# Shaping a minibinder against a ThiS family protein

The surface covered by this 89-residue helical minibinder lay on a ThiS family protein from Eubacteriaceae. It ran from a short loop and helix, across several strands, to the C-terminal tail, and mixed exposed hydrophobic side chains with charged ones. All structures here were modeled, and the effects on binding are estimates that no experiment has tested.

Target sequence: MPIEVKIELVGWLKRYSPEENPVIIELLFPETVDKVFIKAGIPTEEIGIMKAGENRLSPNHLISENIYIVAYPTILGG

Starting binder: NRLVMFAINLERMMLEFKDNVEHAKALTENAIEEFEAELEKASKKEKREFRKELKKVRKRVEKTVKNKEVKKEYGKFFDEVEKLLKASQ

A model of the two together, with the target as the first chain:
């Protein structure tokens, strides 16, 4: 059963996926949030905060089930 | 001055999220952390310039934002930033 990860890009992060938002990534195995963002082509240094519902996710949070993530940019950038 | 740039970028995002409480809350949560990190590095001159800019930003944001919950969230953020600035003096 593949794990479905949806990543909603907010603000100027939208430029990293102009034709698909949320970005959909399927995982065959559990993976950490940071690795999934790398797979999605989103530069992690430009991300300020990642939220799943009301929970803030750390970059090393292990994704082991379907999840919807909202990614917000840093204020100062890079 | 990185703090002045922070204030300018923050205002832009606050106005972008003025009608979305969830986005506004995430913004202020993120902004307080970035502010604390930048404040630790800032000179007295940079803090003085930032305080002047922050007052202008707060005035413009409070004039523009109409959503009650977003106003409350942004107000709490501005109050906390002013408190942190005072403590850093």
């Amino acid at each position: 059963m593949p794990i479905e990860v949806k990543i909603e890009l907010v603000g100027w992060l939208k430029r990293y996926s102009p034709e698909e938002n949320p970005v959909i990534i399927e995982l065959l195995f559990p993976e950490t949030v940071d690795k999934v963002f790398i797979k999605a082509g989103i530069p992690t240094e430009e991300i300020g905060i990642m939220k799943a519902g009301e929970n803030r996710l750390s970059p090393n949070h292990l994704i082991s089930e379907n999840i919807y993530i909202v990614a917000y940019p840093t204020i100062l950038g890079g | 001055n990185r703090l002045v740039m922070f204030a300018i970028n923050l205002e832009r995002m606050m106005l972008e999220f003025k009608d979305n409480v969830e986005h506004a809350k995430a913004l202020t949560e993120n902004a307080i952390e970035e502010f604390e990190a930048e404040l630790e590095k800032a000179s007295k001159k940079e803090k003085r310039e930032f305080r002047k800019e922050l007052k202008k930003v707060r005035k413009r944001v409070e004039k523009t934002v109409k959503n009650k919950e977003v106003k409350k969230e942004y107000g709490k953020f501005f109050d906390e930033v002013e408190k942190l600035l005072k403590a850093s003096q």

In the starting model, binder helix 1 placed F6, N9, L10 and M13 against I75 in the target's tail. Helix 2 crossed the target's strands at I49, K51 and Y72 and also reached the tail. Each step below was compared with the parent sequence, meaning the best design up to that point.

## The tail and the face of the strands

Step 1 combined E29S and E34K, and computed binding went down sharply. In the parent sequence, binder E29 formed a salt bridge with target K51, while binder E34 hydrogen-bonded to the backbone of target I75 and L76. The variant could not be placed reliably, so its contacts were unknown. Serine lacks the negative charge and lysine cannot accept hydrogen bonds from backbone amides, so either mutation could have contributed.

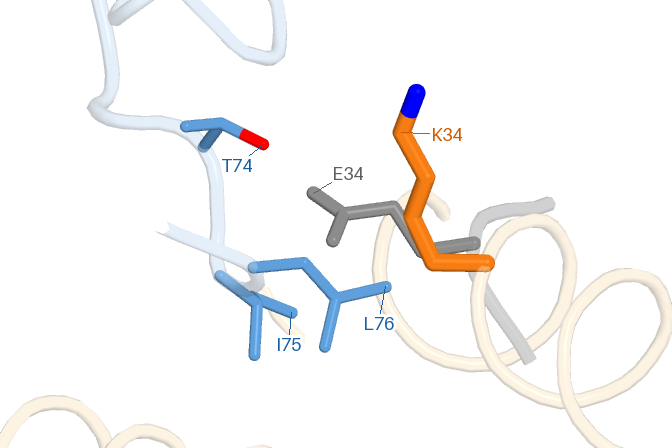
Binder E34K beside target T74, I75 and L76, with the old side chain in gray, the new one in orange and target residues in blue. Each close-up shows one of several predicted models, with close polar atoms joined by dashes; some don't hold up in repeat predictions, and the text doesn't count them.

Step 2, L10A with E29R, was predicted to weaken binding. Alanine only grazed target I75, where leucine had rested against it. Arginine lost the salt bridge to target K51 and most of the contact with I49. Reduced hydrophobic cover and a positive charge facing a lysine were both plausible costs.

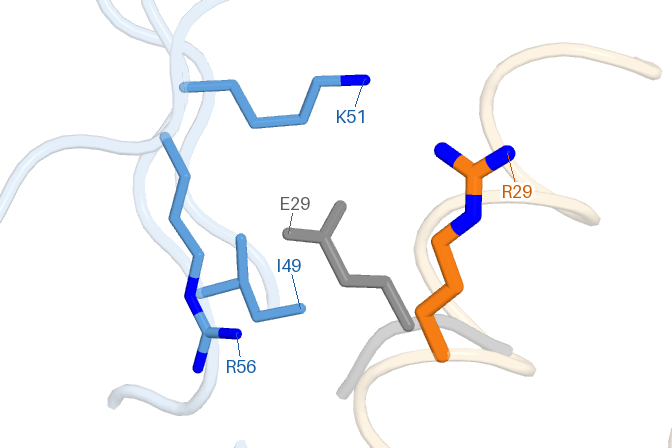
Binder E29R near target I49, K51 and R56.

Step 3 introduced M13L and H23K, and the variant was predicted to bind more tightly. Binder L13 kept target P73 and exchanged I75 for W12. Binder K23 gave up histidine's contact with target V10 and hydrogen bond to Y72, but still lay against that ring and formed a salt bridge with E8. Lysine can suit such a site because its hydrocarbon stem covers a ring while its tip reaches an acid.

Elsewhere, binder R2 met target L76, binder N9 met target W12, and binder E16 hydrogen-bonded to the backbone of target G11, although binder E29 lost contact with target I49. Neither mutation could be credited alone, and both entered the parent sequence.

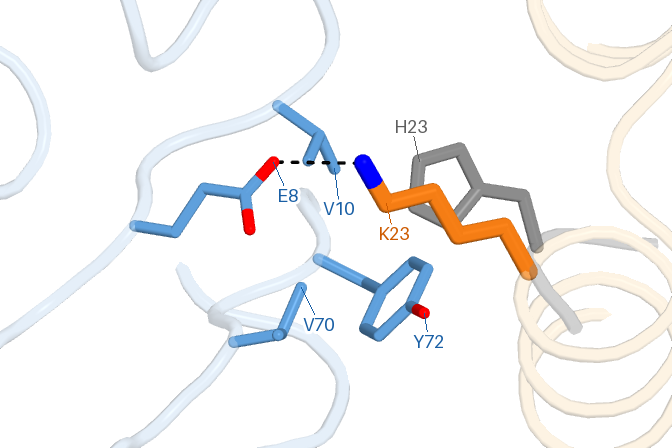
Binder H23K with target E8, V10, V70 and Y72.

## In and around the contact helices

Step 4 made E46H, which left predicted binding about the same. This position on binder helix 3 had no persistent target contact with either side chain, and the mutation was not kept.

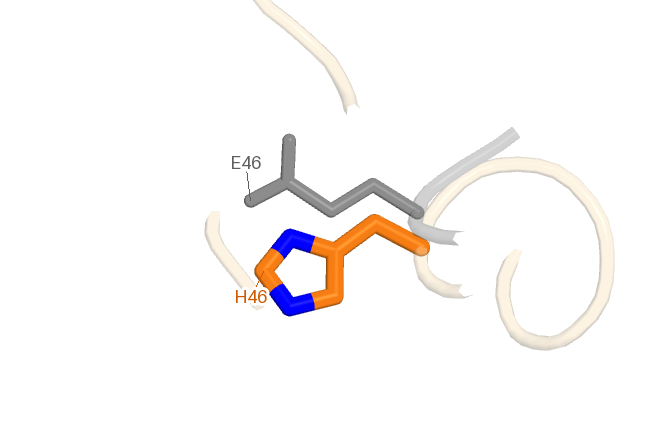
Binder E46H, with no target residue close enough to draw.

For step 5, E29K with E33L, the predicted effect was negative. The two helix 2 glutamates had paired with target K51 and R56, respectively. Lysine found no lasting partner, and leucine only brushed R56. Binder N30 also lost its contact with target G48 and its hydrogen bond to the P73 backbone. This basic patch appeared to prefer acidic partners.

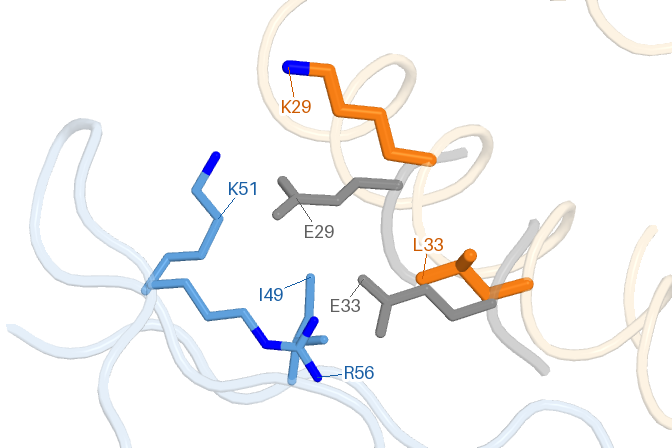
Binder E29K and E33L with target I49, K51 and R56.

Step 6 paired L10V with L13Y, and predicted binding was weaker. Valine still reached target I75, while tyrosine touched G11, P73 and I75 but left W12. Binder N9 also lost target W12, and binder E16 lost its hydrogen bond to target G11. The larger ring may have unsettled helix 1, though the shorter valine could have mattered too.

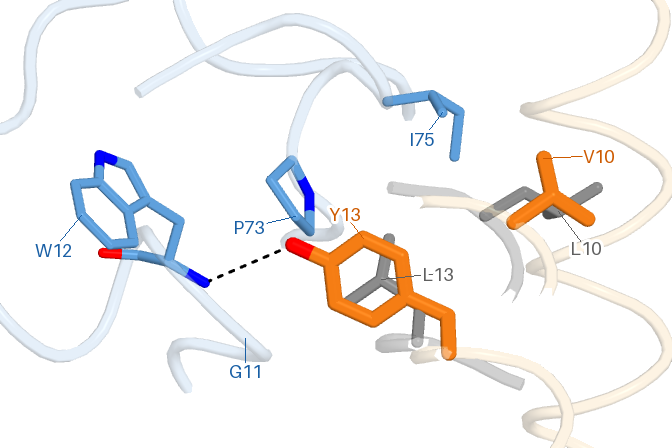
Binder L13Y and L10V with target G11, W12, P73 and I75.

With M5F in step 7, computed binding was essentially unchanged. Both side chains only skimmed target L76, suggesting that this helix 1 position was too peripheral to make use of a ring. The parent sequence kept M5.

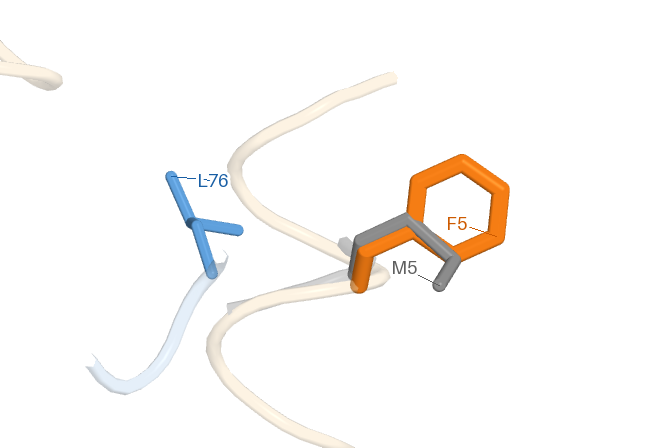
Binder M5F beside target L76.

Step 8 brought A37R and E40P, and computed binding went up. Neither helix 2 position held a steady contact with the target before or after, so the contacts did not explain the result. Proline can bend or end a helix, which made an indirect effect on shape conceivable. Both mutations were carried forward.

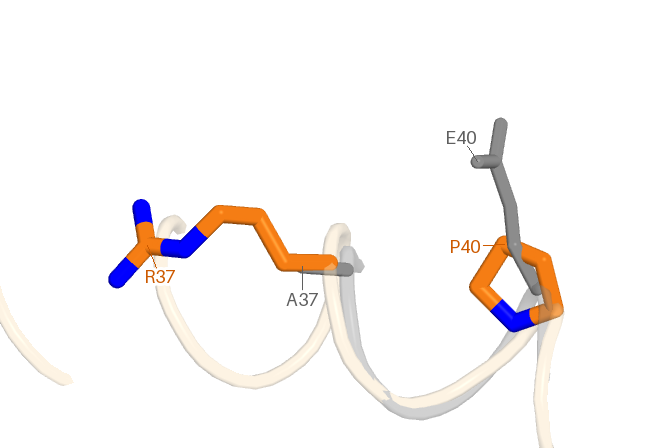
Binder A37R and E40P, with no target residue near enough to show.

## The tail and the charged flanks

Step 9, E29Y with E34H, was predicted to weaken binding greatly. In the parent sequence, binder E29 now lay against target I49 and bridged to both K51 and R56, while binder E34 held the tail's backbone. No dependable bound arrangement emerged for the variant. As in step 1, removing both carboxylates probably took away anchors at two separate sites.

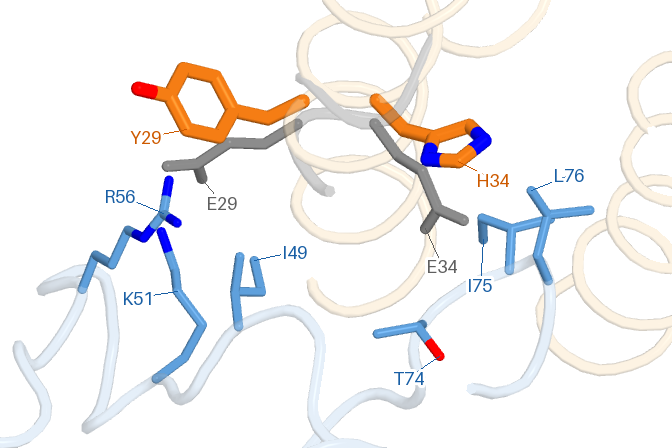
Binder E34H and E29Y, laid onto the earlier design's pose, with target I49, K51, R56, T74, I75 and L76.

After F6S and E16Q in step 10, predicted binding was much weaker. Serine still contacted target I75 and L76, but it offers far less nonpolar surface than phenylalanine. Binder E16 had made a hydrogen bond to the backbone of target G11 and a salt bridge with K14, whereas neutral glutamine hardly reached either. Helix 1 may therefore have loosened at both ends.

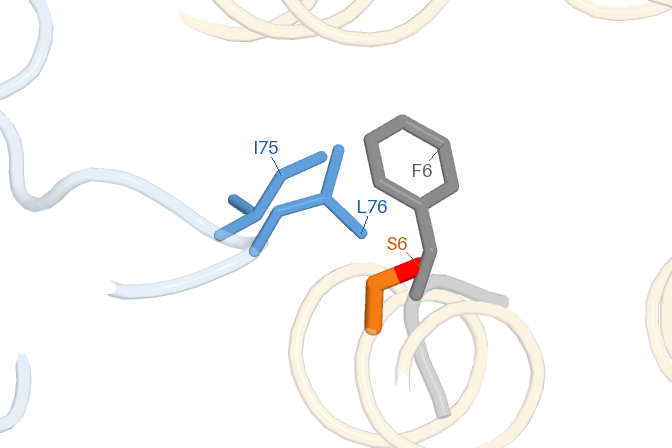
Binder F6S next to target I75 and L76.

Step 11 combined F6L and K23R, with a strongly negative predicted effect. Leucine remained against target I75 and L76, and arginine preserved both the salt bridge to target E8 and the contact with Y72. With the same partners retained, the contacts offered no clear reason for the drop.

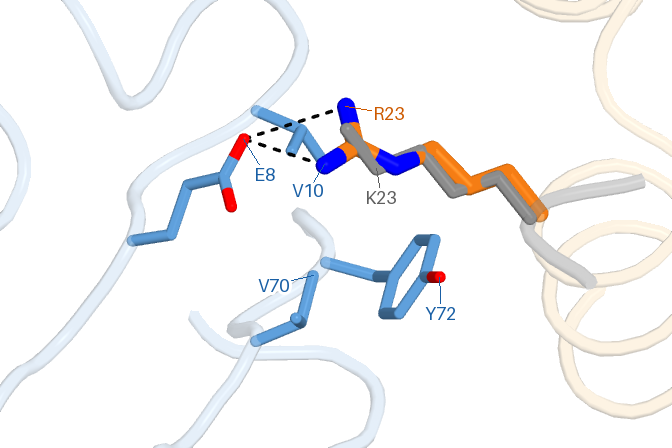
Binder K23R with target E8, V10, V70 and Y72.

The step 12 variant, carrying L27V and E29D, was predicted to bind more weakly. Valine settled against target Y72, which leucine had only grazed. Aspartate kept the negative charge but lost glutamate's contacts with target I49, K51 and R56, and binder A26 also came away from target K51. Being one carbon shorter, aspartate may have lacked the reach, although its effect was not isolated.

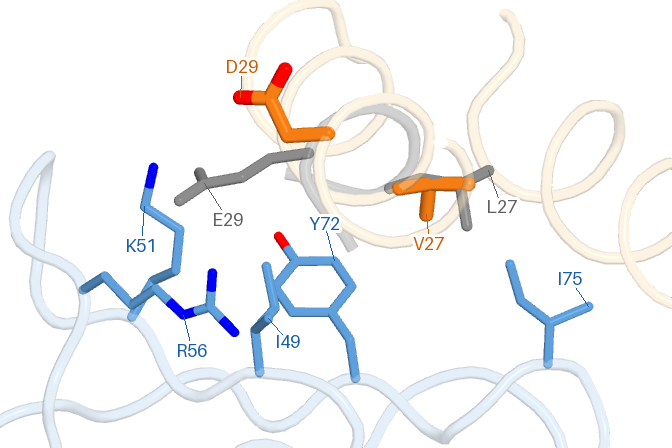
Binder E29D and L27V with target I49, K51, R56, Y72 and I75.

In step 13, R2W and K23R sent computed binding down. Tryptophan contacted target L76 as the original arginine had, and binder R23 again engaged target E8 and Y72. The contacts left this loss unexplained too.

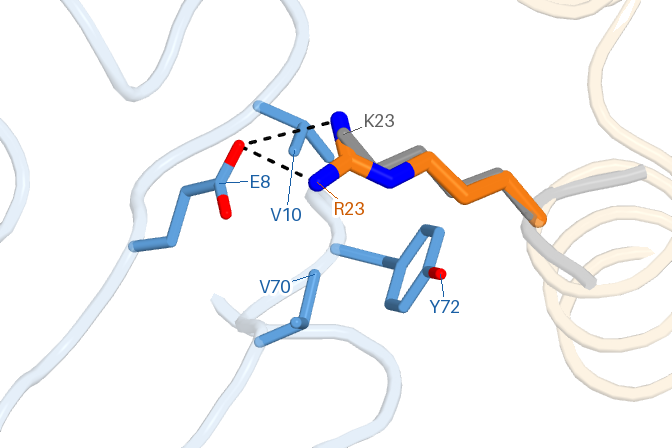
Binder K23R near target E8, V10, V70 and Y72.

Step 14 made E16R and A26Q, and predicted binding was far weaker. The model gave no trustworthy placement, so only the old contacts offered clues. E16R reversed a charge that had paired with target K14. Binder A26 had fitted against target K51 and Y72, where glutamine may have been too bulky.

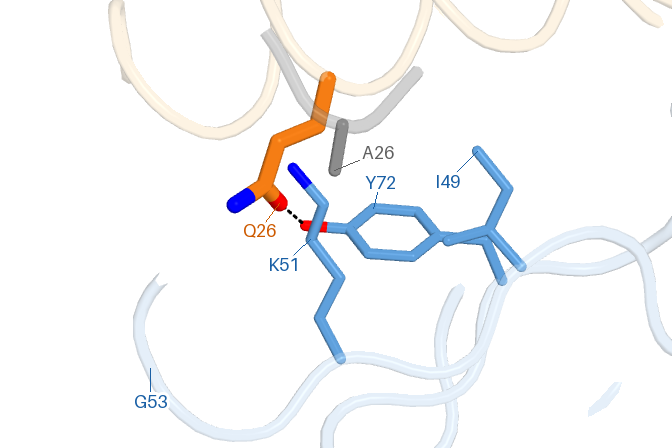
Binder A26Q with target I49, K51, G53 and Y72.

For E16M with K23R in step 15, computed binding went down steeply. Methionine lost the salt bridge to target K14 and the hydrogen bond to G11, and binder E34 lost its contact with target T74. Arginine kept lysine's partners. The missing carboxylate was a likely cost, but K23R had also featured in the losses of steps 11 and 13 and could have shared the blame.

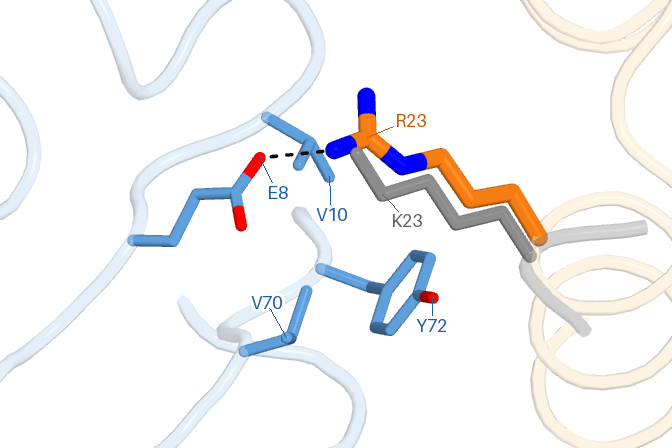
Binder K23R alongside target E8, V10, V70 and Y72.

## The hydrophobic center and its neighbors

Step 16, the single mutation N30L, was predicted to strengthen binding. Asparagine on binder helix 2 had contacted target G48 and I49 and hydrogen-bonded to the P73 backbone. Leucine gave up that bond, kept G48 and I49, and added I75, which binder L27 now also pressed against. In these nonpolar surroundings, extra hydrophobic packing apparently outweighed the hydrogen bond. N30L joined the parent sequence.

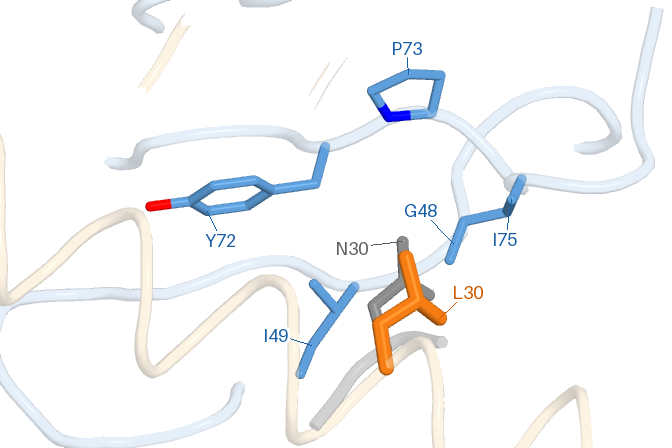
Binder N30L with target G48, I49, Y72, P73 and I75.

Step 17 paired F6I with N9E, and the predicted effect was large and negative. Isoleucine still met target I75 and L76. Binder N9 had touched target W12 and hydrogen-bonded to the I75 backbone, whereas glutamate only grazed I75. Unlike asparagine, charged glutamate cannot donate a hydrogen bond, which may have mattered here. Binder E34 and E38 also lost contact with target T74 and L76, respectively.

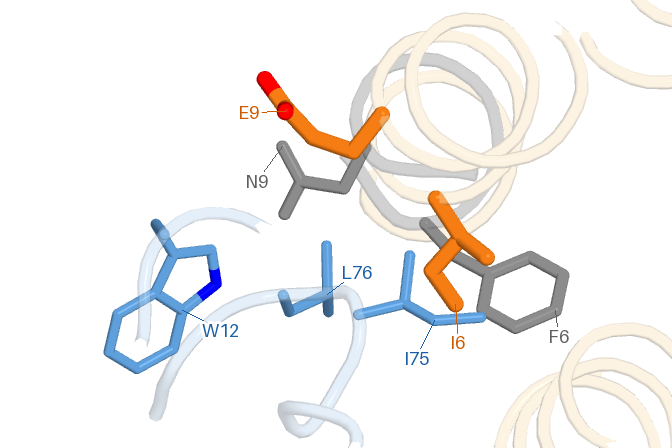
Binder F6I and N9E with target W12, I75 and L76.

With K23M and L30I in step 18, the design was predicted to bind much more weakly. Isoleucine retained leucine's partners, but the binder shifted on the target. Methionine sat by target I49, K51 and R56 instead of E8 and Y72, and binder N9 and L13 both left target W12. The lysine's salt bridge may have helped set the orientation, though isoleucine's branching could also have altered the fit.

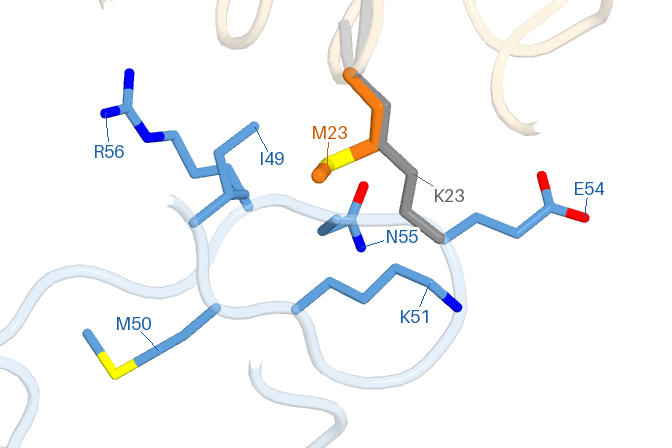
Binder K23M, with the old binder laid onto the new pose, near target I49, K51 and R56.

## The whole interface

The best design came from step 16 and carried M13L, H23K, N30L, A37R and E40P. Its predicted binding was far stronger than that of the starting binder, and its interface was modeled with confidence.

Final binder: NRLVMFAINLERLMLEFKDNVEKAKALTELAIEEFERELPKASKKEKREFRKELKKVRKRVEKTVKNKEVKKEYGKFFDEVEKLLKASQ

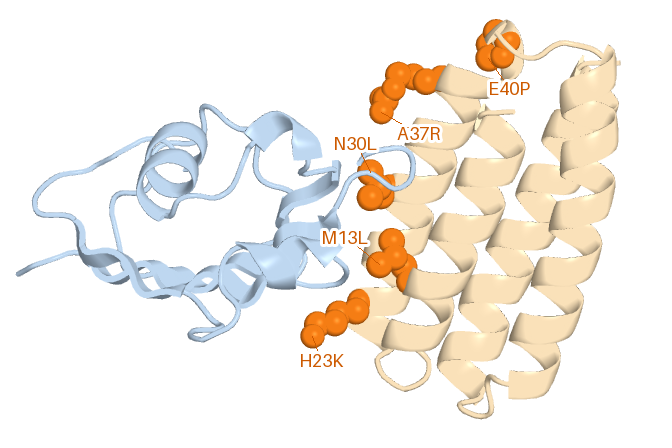
The final complex, with the target in pale blue, the binder in pale orange and side chains that differ from the start as orange spheres.

The predictions favored a hydrophobic center, with binder F6, L10, L27 and L30 around target I75 and binder L13 against target W12 and P73. Leucine at position 30 had the cleanest support, since it was tested alone. The tail's exposed backbone was best served by polar partners, binder N9 and E34.

Around that center, the predictions favored complementary charges on long side chains: binder E16 for target K14, binder K23 for target E8, and binder E29 and E33 for the target's K51 and R56 patch. They disfavored variants that neutralized, reversed or shortened these acids, replaced binder F6, N9 or K23, trimmed L10 or L27, or enlarged L13 or A26. Those cautions came from paired mutations, so the cost of each remained uncertain, but even conservative swaps that kept their contacts could leave predicted binding weaker.